# Designing a minibinder for an RCK C-terminal domain-containing protein

The target is an RCK C-terminal domain-containing protein from Thermaceae.

Target sequence: MKVEEVVLPGVGRKYTITVKSGDRIVIVVHSSGKRELQYFEAGEEDEPTVALDLTDEEARELGAILAGVLFHPEAVGDTRSKLGAKVIEWVKVLPGSKLAGKRVGDLALPPGAHLLAVDRPGAPLIPHPGPDVVLEVGDTLVVAGSREAVEALKGSF

Starting binder: SSKKESKKELKRLLLKLLGGKASEEVIEEFFKEVLKVLFDDDEEEFEIIIRKDGKEYIAPIEFD

The predicted pose of the binder on its target:
Amino acid sequence: MKVEEVVLPGVGRKYTITVKSGDRIVIVVHSSGKRELQYFEAGEEDEPTVALDLTDEEARELGAILAGVLFHPEAVGDTRSKLGAKVIEWVKVLPGSKLAGKRVGDLALPPGAHLLAVDRPGAPLIPHPGPDVVLEVGDTLVVAGSREAVEALKGSF
Amino acid sequence: SSKKESKKELKRLLLKLLGGKASEEVIEEFFKEVLKVLFDDDEEEFEIIIRKDGKEYIAPIEFD
């Protein structure tokens, strides 16, 4: 696979990717995060077969799928429970939550559950939140652990 | 498959989900913590399930 990169002043970066078949993929990554994507069949220089725009979020998700990360909209009786899954989850502190007003140091985390970060609206992410951090309604907690540990933690919300 | 490739895939997904909320340095430190708390030398393979905003993402992790 051959990859060519060109800086587009005032716009972003253009990538031209030539795969083994001779087909080309042209991607313009805008400074806004928008992606323009074009596909050219081998031997076609001027007319793309496919042209589409992707948001930053769509491009990141497509990239994850291309890299072999499986995306499932909802899991019902699938094989994920058979593979000893680990979970990372964003859990919002809602009005009426038992966690609202508690200090991170006072949380009784289940064995194997971890609080990785606090995402507070209007503020940078708080990774490794210290014991004095007080949880507030509107916070989103980034939690991780075994499936059982994360489910137990969520049950205390 | 290699641990390095699987770790790169997980990092890409985390960058997607944390984009715009943290500096590159913060995201790197967060990724190290994820590996520390979830990675076990005894496991031959496992899945990491990422849950955010009603969506699930699955990152299969394989070891040689």

All structures and binding effects here are predictions from computer-generated interfaces, not measurements.

## p.Val37Gln/p.Glu56Ser

Val37, in the binder's second helix, rests on target His114, while Glu56, in its second strand, grazes target Phe71. Predicted binding is essentially unchanged, so the starting design remains the parent. Gln37 adds a hydrogen bond to His114, but the pose shifts and binder Phe30, Ile50 and Ile58 lose packing, perhaps cancelling the gain.

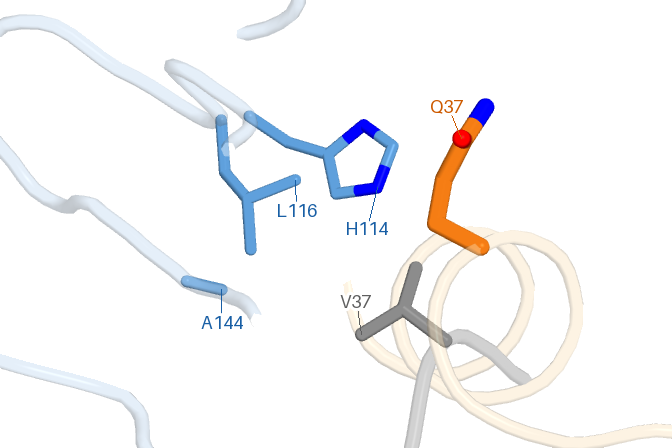
The p.Val37Gln site beside target His114, Leu116 and Ala144, with the old side chain gray, the new one orange and target residues blue. Each close-up shows one of several predicted models, with close polar atoms joined by dashes; the text follows the consensus of the predictions, so the two can differ.

## p.Phe30Ile/p.Glu47Asp

The binder's helical Phe30 lies against target Leu116, Ala117 and Val142. Glu47, in its first strand, forms a backbone hydrogen bond with target Lys86. Predicted binding improves, and this variant becomes the parent. Ile30 now meets target Pro127, and Asp47 keeps the backbone bond. A smaller residue at 30 may seat the helix better, though neither replacement is tested alone.

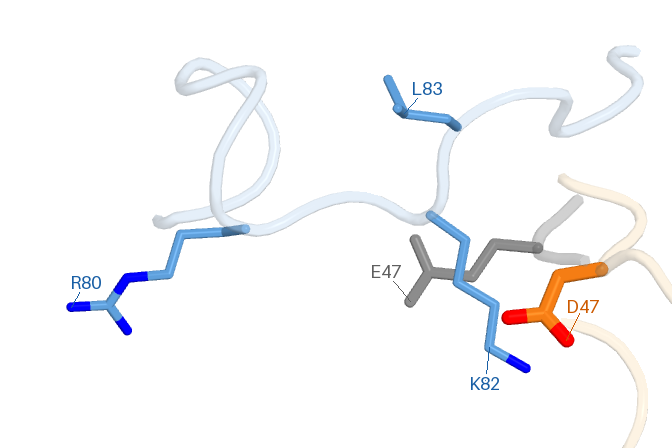
The p.Glu47Asp site with target Arg80, Lys82 and Leu83.

## p.Lys55Arg/p.Ile58Thr

In the binder's second strand, Lys55 has no lasting target contact and Ile58 touches target His72. The model sees little difference, and the parent stays. Neither new residue holds on to the target, suggesting that the His72 contact contributes little.

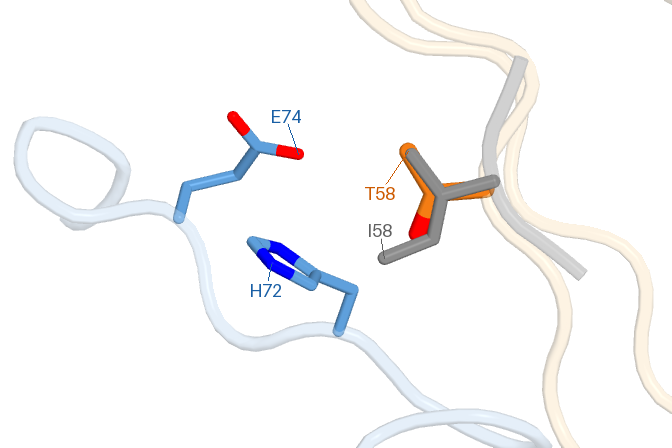
The p.Ile58Thr site with target His72 and Glu74.

## p.Val34Ala/p.Glu43Leu

Val34, in the binder's second helix, sits against target Ile88 and Leu116; loop residue Glu43 has no stable partner in this parent. The variant is more likely to bind, by the model, and both replacements carry forward. Ala34 only brushes its neighbours, Leu43 grazes target Gly84, and binder Ile30 gains Leu116. Alanine favors helices and may let this one settle closer, but the credit could belong to either change.

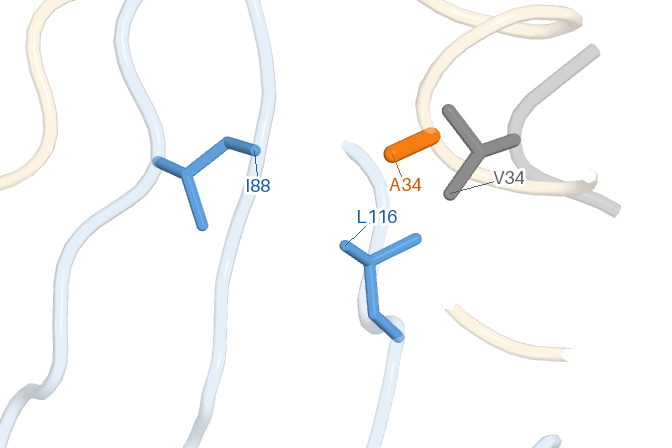
The p.Val34Ala site with target Ile88 and Leu116.

## p.Lys21Phe/p.Arg51Trp

Binder loop residue Lys21 forms a salt bridge with target Asp119 and hydrogen bonds to the backbone of Arg120, Ala123 and Leu125. Arg51, in the binder's first strand, pairs with target Glu89 and Glu151. Predicted binding falls sharply, and the parent is kept. The pose shifts, Phe21 barely reaches Leu125, and Trp51 keeps its backbone bonds but loses the salt bridges. Uncharged aromatics probably cannot satisfy these acidic sites.

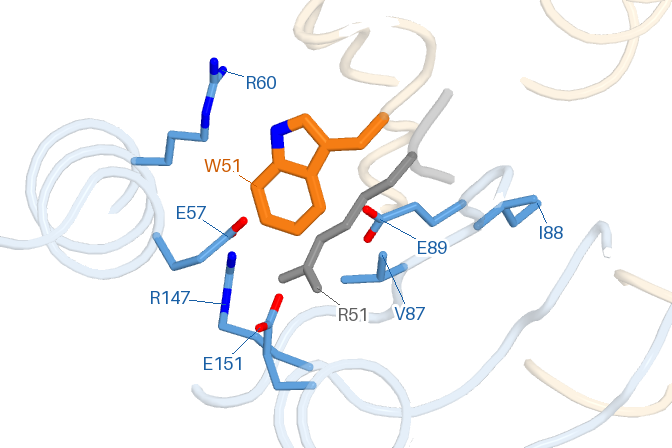
The p.Arg51Trp site with nearby target residues, including Glu89, Arg147 and Glu151.

## p.Glu29Gln/p.Ile48Val

Glu29, in the binder's second helix, makes no consistent contact, while strand residue Ile48 leans on target Ile88. The pair improves predicted binding and gives a new parent. Gln29 reaches target Pro127, and Val48 retains Ile88. A neutral amide may lie against proline more comfortably than a charged group, although its effect is not isolated.

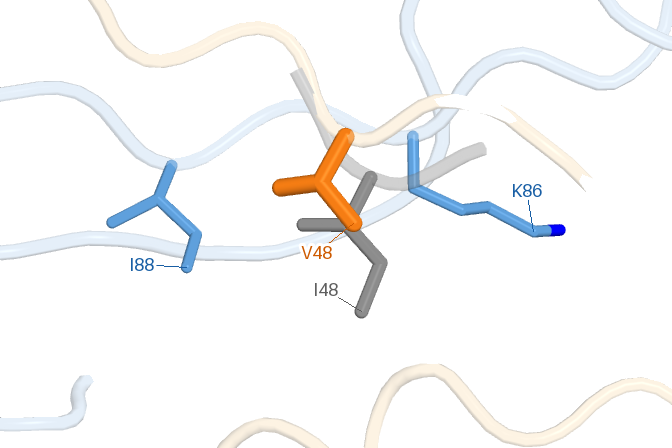
The p.Ile48Val site with target Lys86 and Ile88.

## p.Arg12Asn/p.Val37Ile

Arg12, in the binder's first helix, has no regular target partner; Val37 rests on target His114. Predicted binding is reduced, so neither replacement is kept. Ile37 still meets His114 and Asn12 remains unengaged. The contacts do not explain the decline.

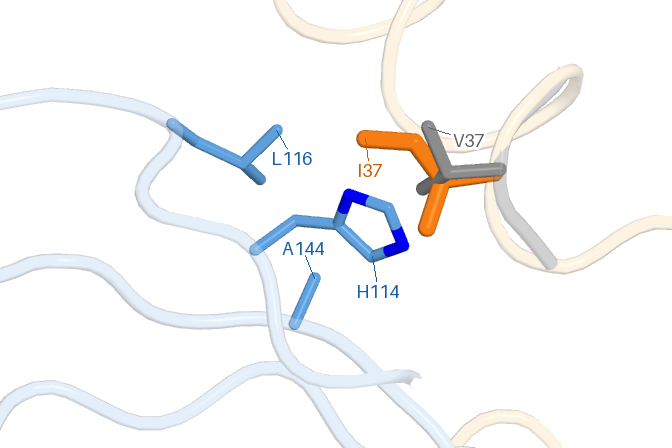
The p.Val37Ile site with target His114, Leu116 and Ala144, the old binder overlaid on the new pose.

## p.Val26Gln/p.Leu38Val

Along the binder's second helix, Val26 touches target Pro127, and Leu38 nestles among target Lys86, Ile88, Ala144 and Gly145. By the model, this variant is far less likely to bind, and it is dropped. Gln26 keeps Pro127, but Val38 no longer reaches Ala144 or Gly145, and binder Lys21 loses its bond to target Arg120. Valine may be too short for this pocket.

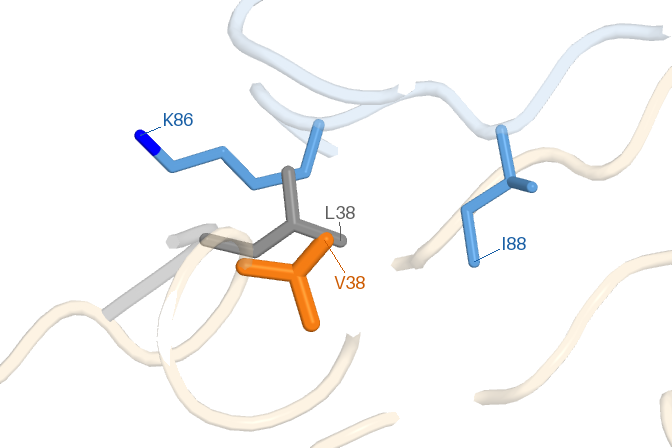
The p.Leu38Val site with target Lys86 and Ile88, the old binder overlaid on the new pose.

## p.Val37Ile/p.Arg51His

Binder Val37 contacts target His114, and binder Arg51 forms salt bridges with target Glu89 and Glu151. Predicted binding weakens, leaving the parent in place. Ile37 keeps its contact and His51 its backbone bonds, but the salt bridges vanish. Histidine, shorter and mostly neutral, seems a poor substitute for arginine, though Ile37 may share the blame.

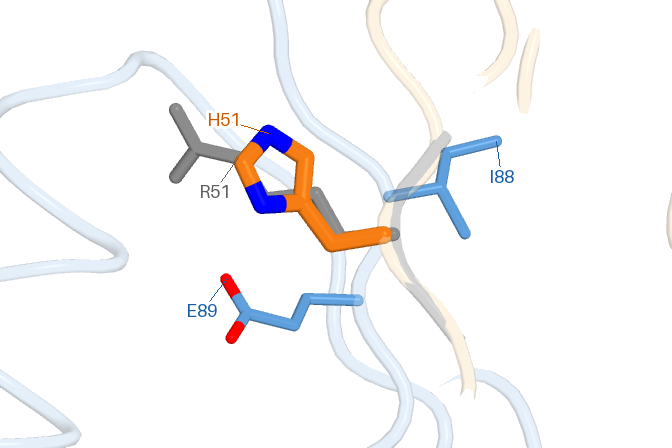
The p.Arg51His site with target Ile88 and Glu89, the old binder overlaid on the new pose.

## p.Leu18Ile/p.Lys21Ala

Leu18, in the binder's first helix, spans target Trp90 and Leu125, while Lys21 ties into the target loop around Asp119. The result is a large drop in predicted binding, and the parent stands. Ile18 and binder Ala22 lose Leu125, and Ala21 makes none of lysine's polar bonds. As with phenylalanine, removing the charged amine at 21 probably releases this loop.

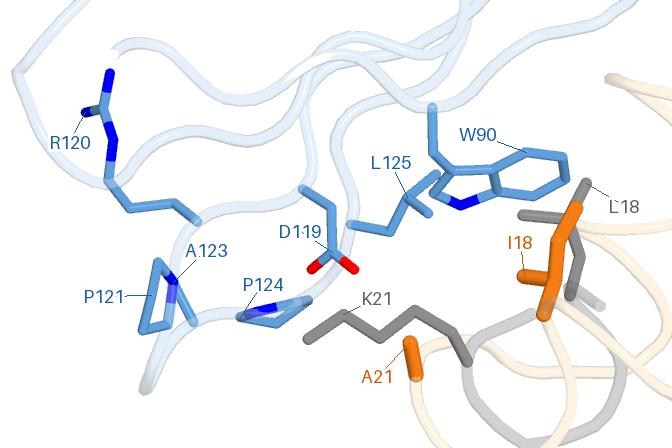
The p.Leu18Ile/p.Lys21Ala sites with target residues including Trp90, Asp119, Arg120, Ala123 and Leu125.

## p.Leu43Phe/p.Val48Ile

Binder Leu43 now lies on target Gly84, and Val48 on target Ile88. Predicted binding holds level, and the parent continues. Phe43 extends to target Leu83 without evident benefit, and Ile48 keeps Ile88. Restoring isoleucine at no apparent cost hints that Gln29 mattered more in the earlier gain.

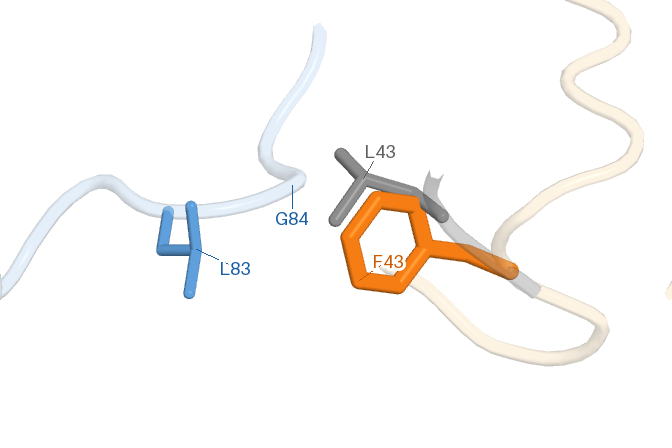
The p.Leu43Phe site with target Leu83 and Gly84.

## p.Leu18Val/p.Ile50Leu

Binder Leu18 touches target Trp90 and Leu125, and Ile50, in the first strand, also touches Trp90. The model rates this variant about equal to the parent, which is retained. Val18 only skims its partners, but Leu50 keeps Trp90 and binder Ile30 picks up Leu125. Neighbouring hydrophobic residues may cover for the shorter side chain.

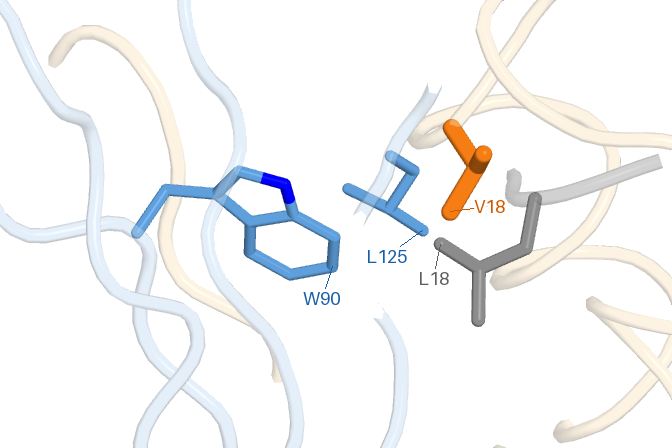
The p.Leu18Val site with target Trp90 and Leu125.

## p.Leu14Met/p.Lys52Leu

Leu14, in the binder's first helix, grazes target Trp90, and Lys52, in its first strand, lies against the same residue. Predicted binding is greatly reduced, and the variant is set aside. Met14 brushes target Ile88, Leu52 still meets Trp90, and binder Lys21 loses its bond to target Arg120. These modest changes hardly account for the drop; lysine's charge may matter beside the aromatic ring.

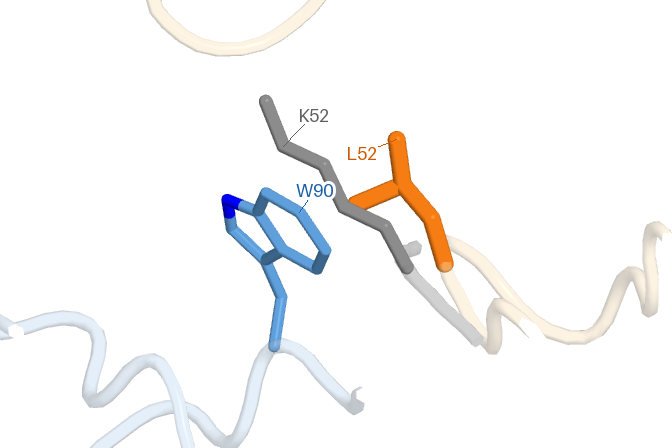
The p.Lys52Leu site with target Trp90, the old binder overlaid on the new pose.

## p.Val37Ile/p.Phe63Leu

Binder Val37 sits on target His114, while Phe63, near the binder's end, has no steady contact. This variant is less likely to bind, by the model, and goes no further. Ile37 retains His114, Leu63 stays unengaged, and binder Ile49 loses target Ala85. Ile37 has now accompanied a decline with each different partner, making it suspect, though no clash is evident.

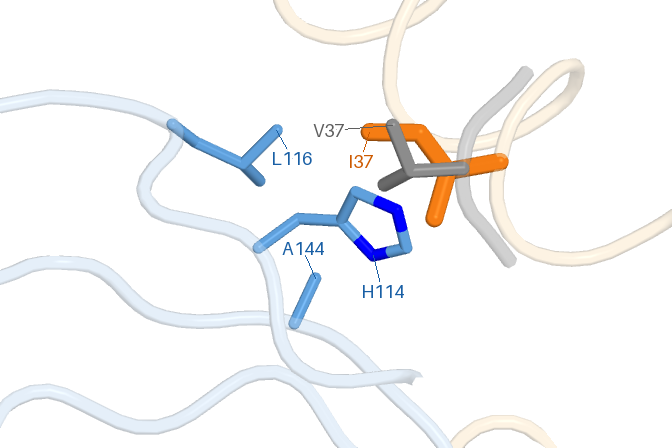
The p.Val37Ile site with target His114, Leu116 and Ala144.

## p.Lys52Met/p.Ile58Val

The binder's Lys52 rests on target Trp90, and its Ile58 just reaches target Val69. Predicted binding declines, so the parent is unchanged. Met52 keeps Trp90 and Val58 meets target Leu70, but binder Lys21 loses its bonds to target Arg120 and Ala123. Together with the leucine variant, this suggests that hydrophobic contact alone cannot replace Lys52.

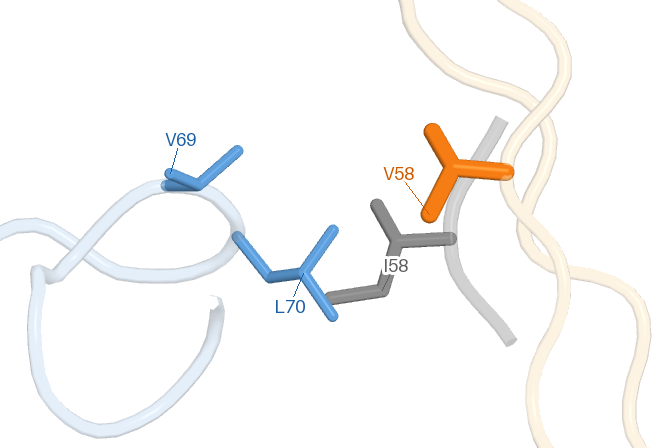
The p.Ile58Val site with target Val69 and Leu70.

## p.Ile49Phe/p.Ile50Val

Binder Ile49 covers target Ala85 and hydrogen bonds through its backbone to target Lys86 and Ile88; Ile50 contacts target Trp90. There is no appreciable change in predicted binding, and the parent stays. Phe49 and Val50 preserve all these contacts, probably because both suit a strand and the pairing relies on backbone atoms.

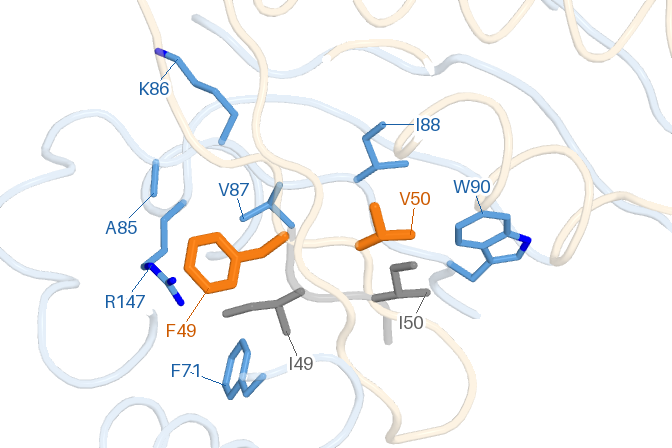
The p.Ile49Phe/p.Ile50Val sites with target residues including Ala85, Lys86, Ile88 and Trp90.

## p.Leu18Val/p.Ala34Pro

Binder Leu18 bridges target Trp90 and Leu125, and Ala34, within the second helix, lightly touches target Ile88 and Leu116. Predicted binding drops steeply, and the variant is discarded. Val18 loosens its contacts and Pro34 holds none, while binder Val37 loses target His114 and Leu38 loses Ile88 and Ala144. Since Val18 was tolerated earlier, proline distorting the helix is the likelier cause.

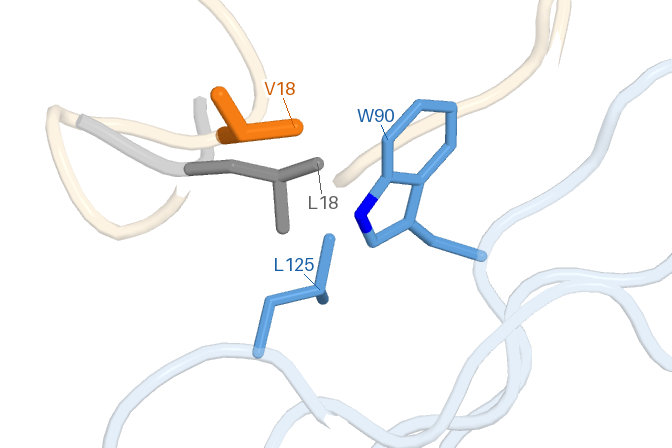
The p.Leu18Val site with target Trp90 and Leu125.

## p.Glu33Asn/p.Asp40Ala

The binder's helical Glu33 lies along target Leu116, and its loop residue Asp40 forms a salt bridge with target Lys86. The model finds this variant much less likely to bind, so the parent remains. Asn33 scarcely reaches Leu116, Ala40 loses Lys86, and contacts at binder Leu18 and Lys21 also slip. Lost charge pairing and asparagine's poor fit to helices could both contribute.

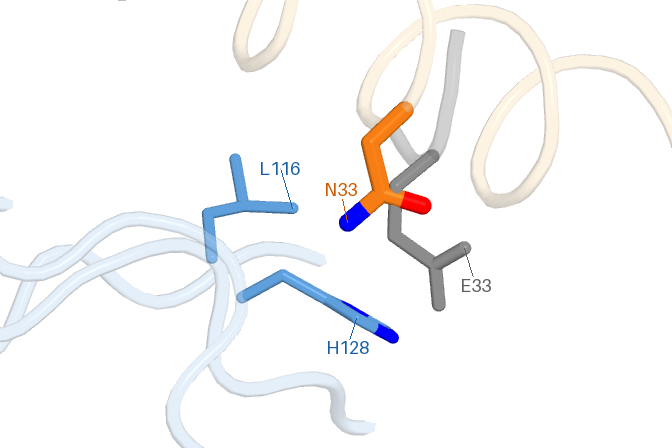
The p.Glu33Asn site with target Leu116 and His128.

## p.Ile50Trp/p.Ile58Leu

Binder Ile50 sits against target Trp90, and Ile58 grazes target Val69. Predicted binding is severely reduced, and neither replacement is adopted. The model cannot place the binder reliably, so new contacts are unknown. Position 50 accepted leucine and valine, suggesting that tryptophan is too bulky, although Leu58 cannot be ruled out.

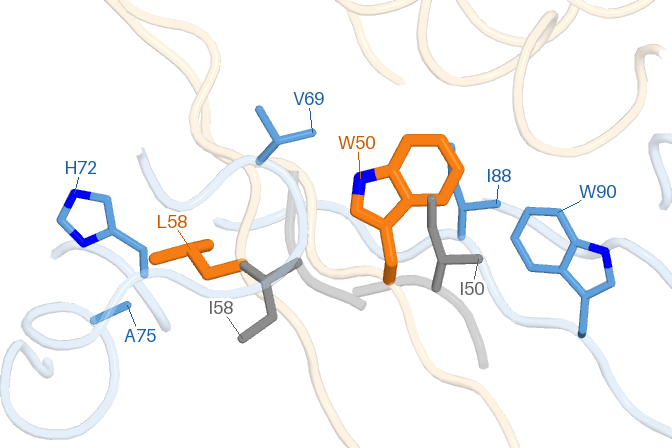
The p.Ile50Trp/p.Ile58Leu sites with target Val69, His72, Ala75, Ile88 and Trp90.

## The final design and what the target wants

The best design carries p.Glu29Gln/p.Phe30Ile/p.Val34Ala/p.Glu43Leu/p.Glu47Asp/p.Ile48Val. Its predicted binding is far better than the starting design's, and its interface is modelled with confidence.

Final binder: SSKKESKKELKRLLLKLLGGKASEEVIEQIFKEALKVLFDDDLEEFDVIIRKDGKEYIAPIEFD

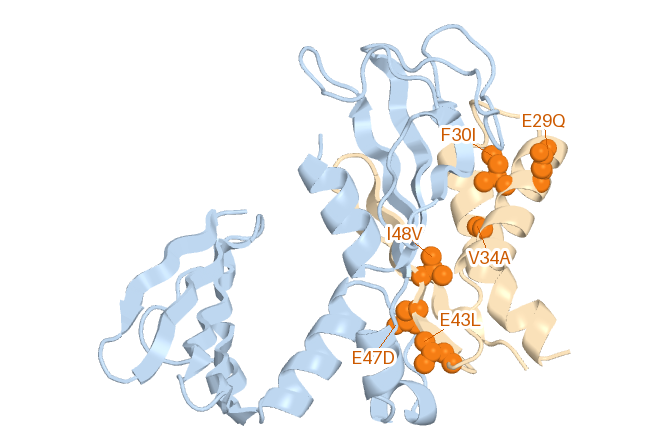
The final complex, with the target pale blue, the binder pale orange and side chains that differ from the start as orange spheres.

The predictions favor a binder strand, residues 47 to 51, paired through its backbone with target Lys86, Ile88 and Trp90. Moderate aliphatic side chains suit binder positions 48 and 50, while 49 also accepts phenylalanine.

Around that strand, they favor well-placed charges on the binder: Lys21 for target Asp119 and its loop, Arg51 for target Glu89 and Glu151, Lys52 beside target Trp90, and probably Asp40 for target Lys86.

The binder's helices supply packing. The model prefers Leu38 reaching target Ala144 and Gly145, Gln29 and Ile30 at target Pro127, a small Ala34, and hydrophobic residues at 17 and 18 against target Trp90. Binder loop position 43 takes leucine or phenylalanine beside target Gly84.

The predictions argue against removing those charges, shortening Leu38, or placing proline at 34, isoleucine at 37 or tryptophan at 50. Because every variant pairs replacements, each of these preferences remains an inference.